Engineer: The target is the bacterial small ribosomal subunit protein bS6: MLTEYEMVTLFHPRLDEEGVEQVSQWLQDRIASLGGEDITVIPWGRRKLAYPIQKQLEATYIQIDFKLDGSRVAELTRAMRIHEDIMRQLVVRKQDL

The starting binder is an antibody Fv: VH: EVQLQQSGPELVKPGASVKMSCKASGYTSDSDLVNWVKQSHGKSLEWIGRIYSDIGVAFYNQKFKGKATLTVDKSSRTAHMELRSLTSADSALYFCVRKDYDNDGSKLYWGQGTTVTVSS VL: DILLTQSPAILSVSPGERVSFSCRASQSVDSNLHWYQQRTNGSPRLVIKYASTLESGIPSRFSGSGSGTDFTLSINSVESEDIADYYCQQSYATPATFGGGTKLEIK

How does it sit on the target?

Analyst: It has no reliable placement. Every structure and outcome here is a computed view of the interface, with no lab measurement behind it. Numbering runs sequentially along each chain. Binder residues are marked heavy or light, and unmarked ones are the target's.

Engineer: Heavy Tyr52, in CDR-H2, has no assignable partner. With heavy Y52S, would the complex be more or less stable?

Analyst: About equally stable, by prediction. Trading the ring for a small hydroxyl leaves the pose unresolved, and the start remains the parent sequence.

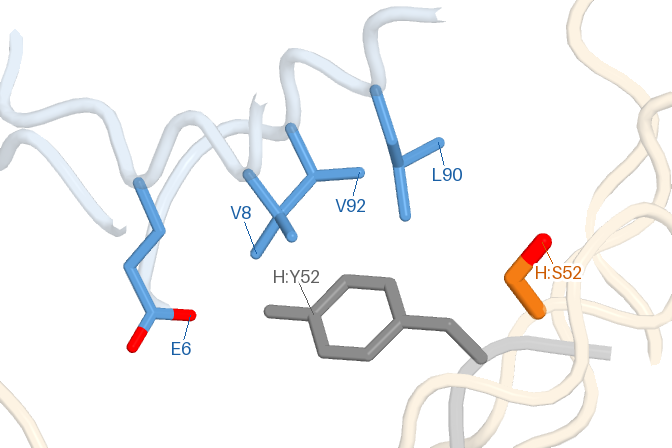
Heavy Y52S near Glu6, Val8, Leu90 and Val92, with the old side chain gray, the new one orange and target residues blue. Here and below, any dashes link polar atoms that lie close in one sampled model; the description keeps to bonds found in a majority of the models.

Engineer: Heavy Ile55 and Val57, in the same loop, also lack known partners. Would heavy I55M/V57L mature affinity?

Analyst: No, predicted affinity stays flat. These exchanges among hydrophobic side chains yield no dependable pose and are dropped.

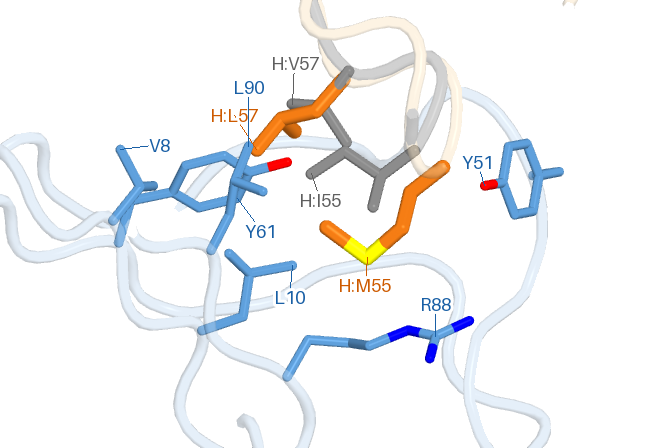
Heavy I55M/V57L near Val8, Leu10, Tyr61 and Leu90, with the old binder laid onto the new pose.

Engineer: Heavy Tyr101 in CDR-H3 is likewise unplaced. Is heavy Y101H likely to hurt the interaction?

Analyst: No, it is predicted to stay about the same. Docking remains uncertain with the smaller, more polar ring, so the parent sequence stands.

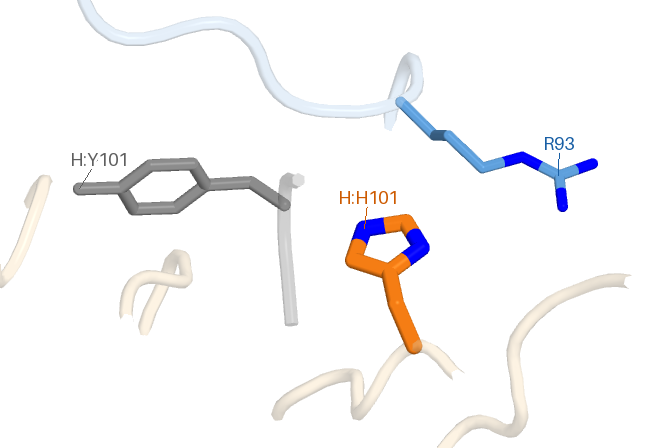
Heavy Y101H near Arg93, with the old binder laid onto the new pose.

Engineer: Neither heavy Val57 nor heavy Lys99, in CDR-H3, has a defined contact. Which way would heavy V57A/K99R move binding?

Analyst: Upward, the prediction says, and this variant becomes the parent sequence. A pose emerges, with heavy Ala57 against Tyr61 and heavy Arg99 in a salt bridge with Asp96, on the target's C-terminal tail. Arginine's broad charged head suits a carboxylate, though either swap could be responsible.

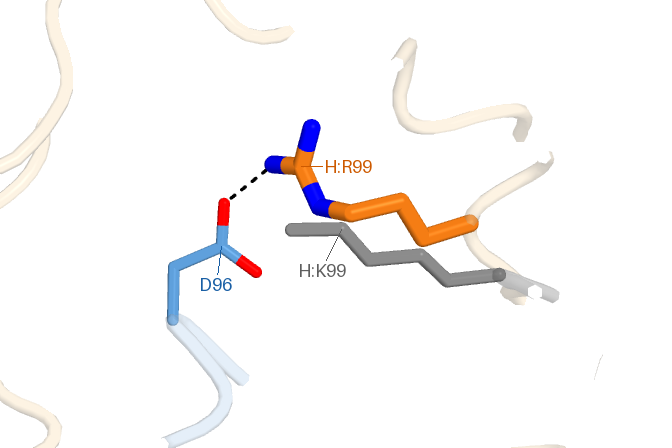
Heavy K99R with Asp96, with the old binder laid onto the new pose.

Engineer: Heavy Asp54 has a backbone hydrogen bond to Tyr51 and a salt bridge with Arg88. Light Tyr50, in CDR-L2, hydrogen-bonds to the Lys94 backbone. Is heavy D54H with light Y50I a stronger or weaker binder?

Analyst: A weaker one, as modelled, so it is discarded. The pose becomes uncertain again. Histidine lacks the negative charge and isoleucine the hydroxyl, and either loss might unsettle it.

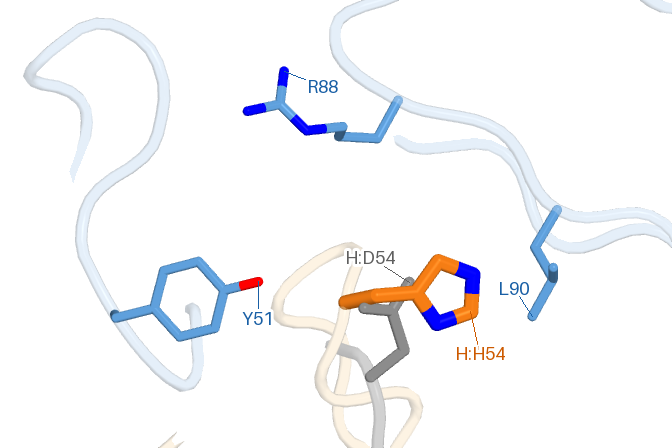
Heavy D54H beside Tyr51, Arg88 and Leu90.

Engineer: Besides heavy Asp54, heavy Ile55 also meets Arg88. Heavy Leu108 grazes Asp96, and light Asn32 grazes Glu4 and Lys94. Does heavy D54E/I55L/L108Q with light N32H reduce the hold?

Analyst: No, the predicted hold becomes firmer, and all four swaps are kept. Heavy Glu54 retains the Tyr51 bond and lies against Leu90. Heavy Leu55 reaches Val8, Leu10 and Leu90, a hydrophobic patch on the target's sheet. Heavy Gln108 hydrogen-bonds to Asp96, while light His32 still only brushes its neighbours. Better matching of both greasy and polar surfaces may explain the combined gain.

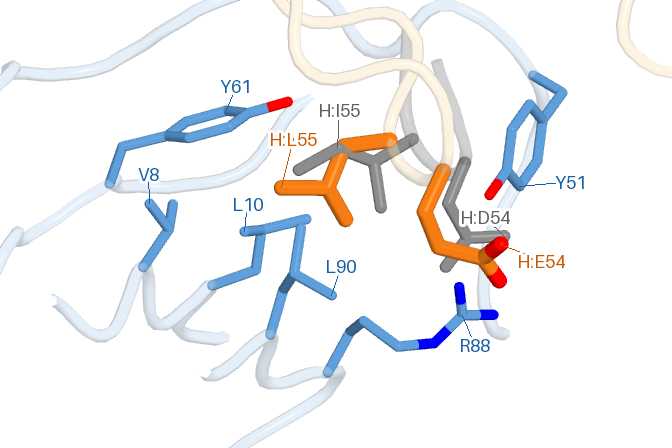
Heavy D54E/I55L among Val8, Leu10, Tyr51, Arg88 and Leu90.

Engineer: Light Thr94, in CDR-L3, has no lasting contact. Would light T94Y make the complex more or less stable?

Analyst: Far more stable, by prediction, and it joins the parent sequence. Tyrosine packs against Ile42 and Gln63 and hydrogen-bonds to Gln63, apparently spanning a gap that threonine cannot. Heavy Arg50 also gains contact with Gln95, and heavy Leu55 with Arg88.

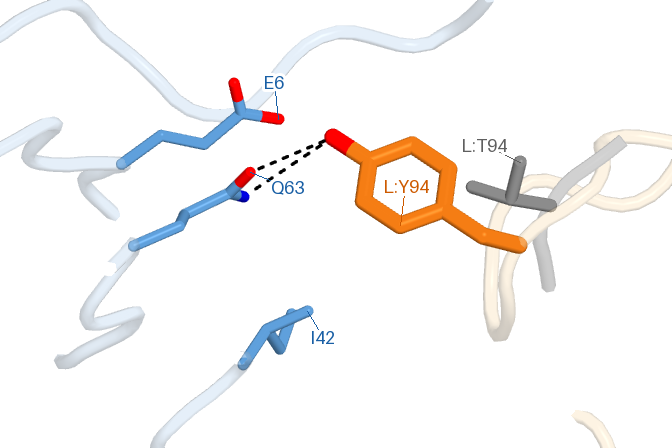
Light T94Y with Glu6, Ile42 and Gln63.

Engineer: Heavy Leu55 now rests on Val8, Arg88 and Leu90. Would reverting it with heavy L55I mature affinity?

Analyst: No, it erodes predicted affinity, so leucine stays. Isoleucine keeps only Val8. The two are isomers, which points to shape: branching next to the backbone seems to cover this patch less well.

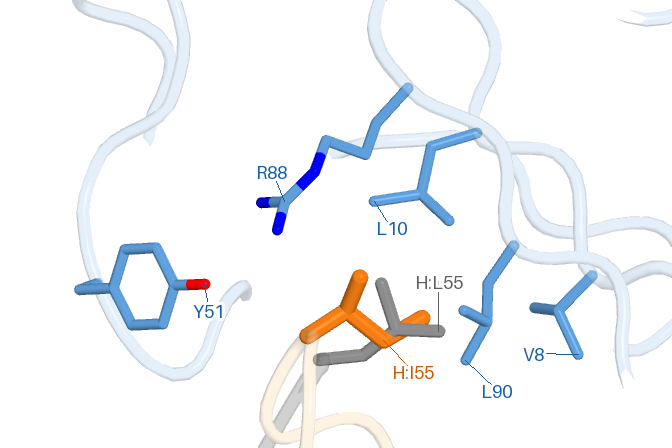
Heavy L55I near Val8, Leu10, Arg88 and Leu90.

Engineer: Heavy Tyr52 now hydrogen-bonds to Glu6 and packs against Val8, Trp44 and Leu90, sharing the patch with heavy Leu55. Is heavy Y52M/L55M likely to hurt?

Analyst: Yes, it is predicted to hurt badly and is rejected. Heavy Met55 keeps leucine's partners and adds others, but heavy Met52 loses Glu6 and Trp44. The salt bridge from heavy Glu54 to Arg88 also goes, and heavy Lys65 nears the like-charged Arg47. I suspect the missing tyrosine, though the swaps aren't separated.

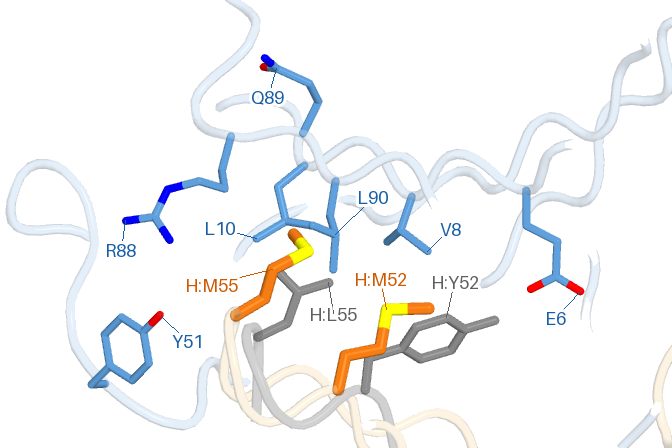
Heavy Y52M/L55M among Glu6, Val8, Leu10, Arg88 and Leu90.

Engineer: Heavy Asn35, in CDR-H1, packs against Leu97 and hydrogen-bonds to its backbone, while light Ala96 just brushes it. Heavy Tyr52 and light Tyr94 hold the sheet as described. Where would heavy N35V/Y52I with light Y94S/A96V send binding?

Analyst: Sharply downward in the prediction, so none is kept. The pose shifts. Both valines touch Leu97, heavy Ile52 lies on Leu90 and Val92, and light Ser94 meets Lys94. All three replaced hydrogen bonds vanish, and the added hydrophobic contact apparently cannot compensate.

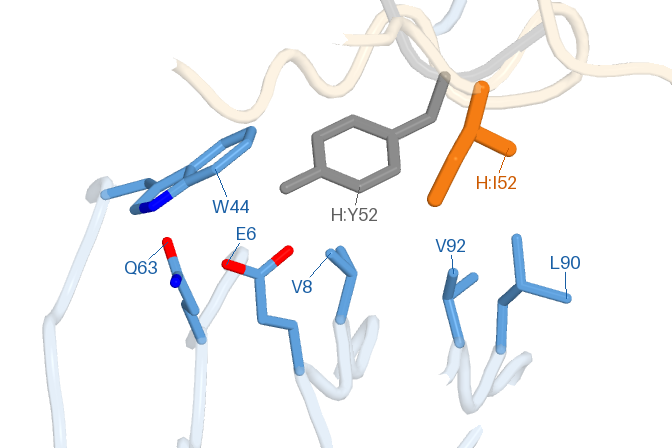
Heavy Y52I near Glu6, Val8, Trp44, Leu90 and Val92.

Engineer: Heavy Asn35 has that bond to Leu97, and light Lys49, in the framework, skims Asp96. Is heavy N35E with light K49R stronger or weaker than the parent sequence?

Analyst: Weaker, as computed, and it is set aside. Heavy Glu35 touches Leu97 without the hydrogen bond, light Arg49 gains nothing, and light Tyr94 loses its packing on Gln63. Glutamate lacks asparagine's donor group and may sit poorly beside the target's acidic end.

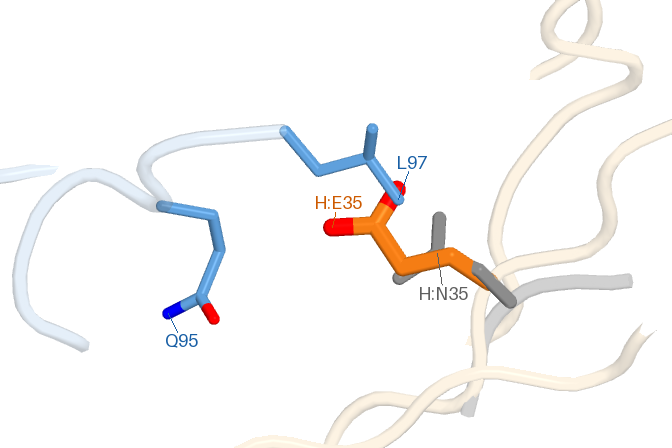
Heavy N35E beside Gln95 and Leu97.

Engineer: Heavy Arg50 forms a salt bridge with Glu6, packs against Gln95 and bonds to the Leu97 backbone. Heavy Glu54 engages Tyr51, Arg88 and Leu90, heavy Phe59 touches Trp44, and heavy Val97 touches Leu97. Does heavy R50I/E54Y/F59K/V97P reduce the hold?

Analyst: Yes, the predicted hold is reduced, and the parent sequence stays. Heavy Ile50 merely grazes Leu97, and heavy Tyr54 trades its salt bridge for packing and a backbone bond. Heavy Lys59 and Pro97 keep the old partners. Losing two charge pairs plausibly outweighs the new backbone bonds along CDR-H2.

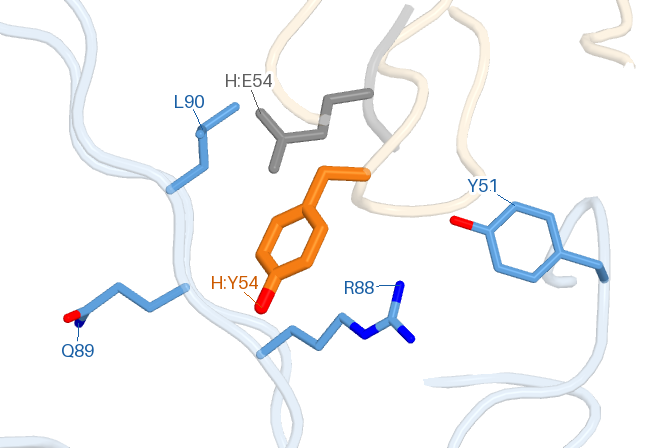
Heavy E54Y with Tyr51, Arg88 and Leu90.

Engineer: Heavy Leu33, in CDR-H1, rests on Val92 and Gln95, and heavy Gly56 hardly reaches Ala50. With heavy L33V/G56E, would the complex be more or less stable?

Analyst: More stable, by prediction, and both swaps are carried forward. The smaller heavy Val33 keeps both partners, while heavy Glu56 supplies a side chain to pack against Ala50. That added contact may help, but neither swap is isolated.

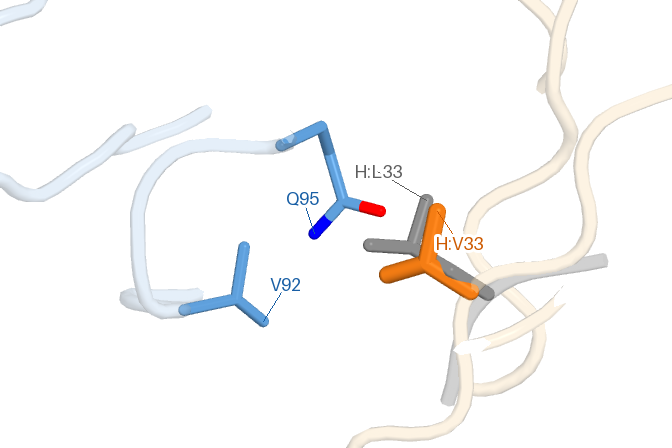
Heavy L33V against Val92 and Gln95.

Engineer: Light His32, in CDR-L1, now hydrogen-bonds to Glu4. Would light H32L mature affinity?

Analyst: No, predicted affinity erodes severely, so histidine stays. Leucine only brushes Glu4 and Lys94 and cannot hydrogen-bond through its side chain. Light His34 loses its bond to Asp96, and heavy Val33 and Arg50 lose packing, suggesting that this polar contact steadies the wider interface.

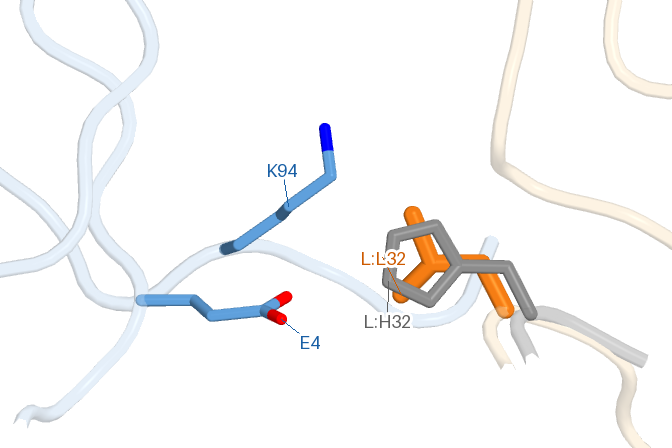
Light H32L near Glu4 and Lys94.

Engineer: Heavy Tyr52 bonds to Glu6 and covers Val8, Trp44, Leu90 and Val92, while heavy Glu56 touches Ala50. Is heavy Y52I/E56M likely to hurt?

Analyst: Yes, heavily, according to the prediction, and it is dropped. Heavy Met56 adds Tyr51, but heavy Ile52 retains only Val8. Tyrosine's ring and hydroxyl together seem hard to replace. The earlier serine swap probably makes no difference because that design has no settled pose to lose.

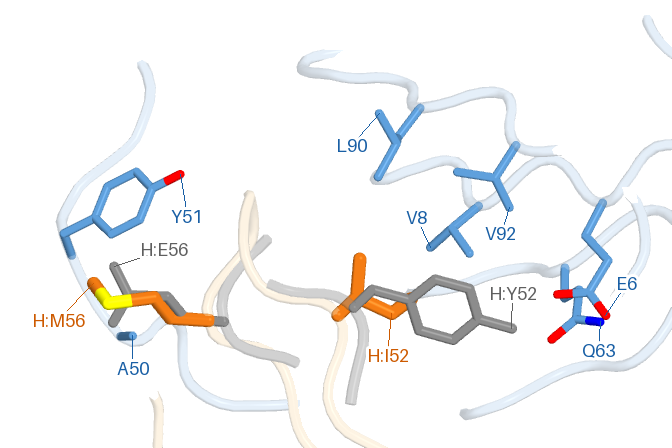
Heavy Y52I/E56M near Glu6, Val8, Ala50, Tyr51 and Leu90.

Engineer: Heavy Arg50 links Glu6 with Gln95 and Leu97, and light Ser91, in CDR-L3, sits against Asp96. Which way would heavy R50G with light S91R move binding?

Analyst: Steeply downward, as modelled, so both are rejected. No reliable pose remains. Glycine removes the link between sheet and tail, and arginine, despite complementing Asp96 in charge, may be too bulky for serine's place.

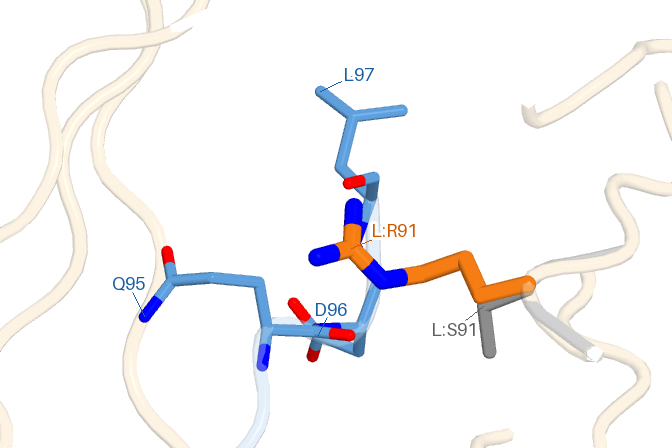
Light S91R near Gln95, Asp96 and Leu97, with the variant laid onto the earlier design's pose.

Engineer: Heavy Val33 touches Val92 and Gln95, and light Tyr94 holds Ile42 and Gln63. Light Asp30 and Tyr92 have no regular partners. Is heavy V33A with light D30S/Y92K/Y94D stronger or weaker?

Analyst: Much weaker, by prediction, and it is not kept. Heavy Ala33 loses Val92, and light Asp94 gives up both partners for Trp44. Light Lys92 grazes Thr40, while light Ser30 stays free. Heavy Arg50 also loses its Glu6 salt bridge. The shorter side chains probably leave the sheet poorly covered.

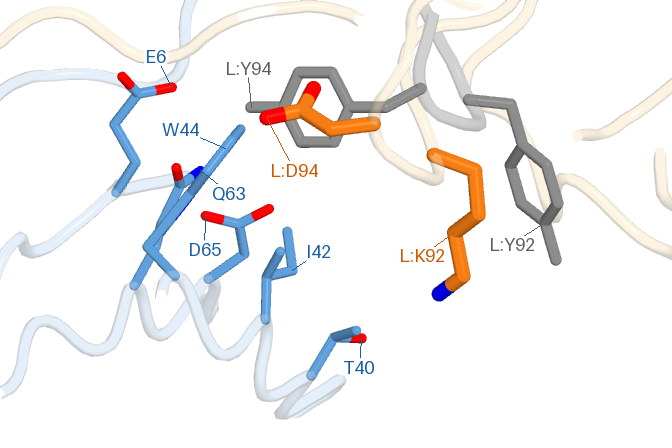
Light Y92K/Y94D near Thr40, Ile42, Trp44 and Gln63.

Engineer: Heavy Leu55 covers Val8, Leu10, Arg88 and Leu90, and heavy Phe59 covers Ile42 and Trp44. Heavy Tyr101 meets Arg93, and light Tyr50 meets Asp96. Does heavy L55N/F59Y/Y101F with light Y50S reduce the hold?

Analyst: Yes, the predicted hold is greatly reduced, so the parent sequence stands. The binder docks differently, with heavy Phe101 on Val8, Leu90 and Val92 and the other three new residues lacking steady contact. Polar asparagine may fail to anchor the hydrophobic patch, though blame can't be assigned.

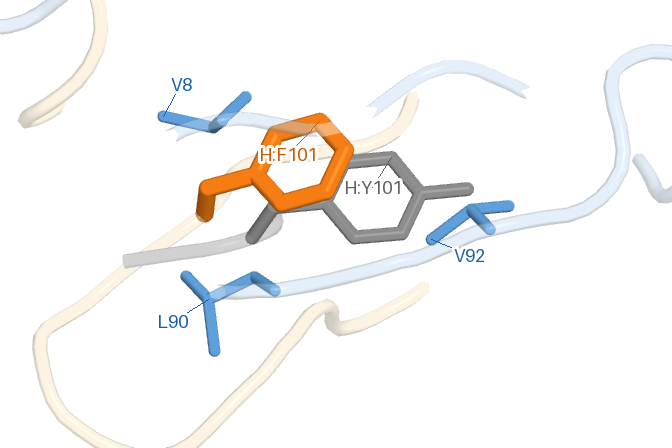
Heavy Y101F against Val8, Leu90 and Val92, with the old binder laid onto the new pose.

Engineer: Which design is best overall?

Analyst: The one with heavy L33V/D54E/I55L/G56E/V57A/K99R/L108Q and light N32H/T94Y. It has a confidently modelled interface and is predicted to bind far better than the start.

Its sequence is: VH: EVQLQQSGPELVKPGASVKMSCKASGYTSDSDVVNWVKQSHGKSLEWIGRIYSELEAAFYNQKFKGKATLTVDKSSRTAHMELRSLTSADSALYFCVRRDYDNDGSKQYWGQGTTVTVSS VL: DILLTQSPAILSVSPGERVSFSCRASQSVDSHLHWYQQRTNGSPRLVIKYASTLESGIPSRFSGSGSGTDFTLSINSVESEDIADYYCQQSYAYPATFGGGTKLEIK

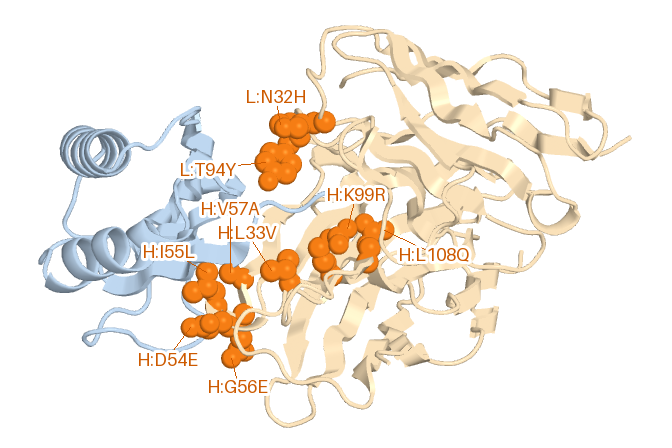
The whole final complex, with the target pale blue, the binder pale orange and side chains that differ from the start as orange spheres.

Engineer: What does this target want from a binder?

Analyst: The predictions favor gripping its sheet and tail together. On the sheet, they favor tyrosine at heavy 52 and light 94, each combining packing with a hydrogen bond, and leucine at heavy 55 over the hydrophobic patch. Single swaps support the latter two, as well as light His32 facing Glu4.

The other preferences rest on combined swaps. Charges are best matched, with heavy Arg50 at Glu6, heavy Glu54 at Arg88 and heavy Arg99 at Asp96. Along the tail, heavy Asn35 and Gln108 supply hydrogen bonds, while heavy Val37, Trp47 and Val97 and light Phe98 surround Leu97.

The predictions argue against removing those two tyrosine rings, putting isoleucine at heavy 55, or replacing the hydrogen-bonding and charged anchors with purely hydrophobic side chains. More tentatively, they disfavor an acid at heavy 35 and bulk at light 91.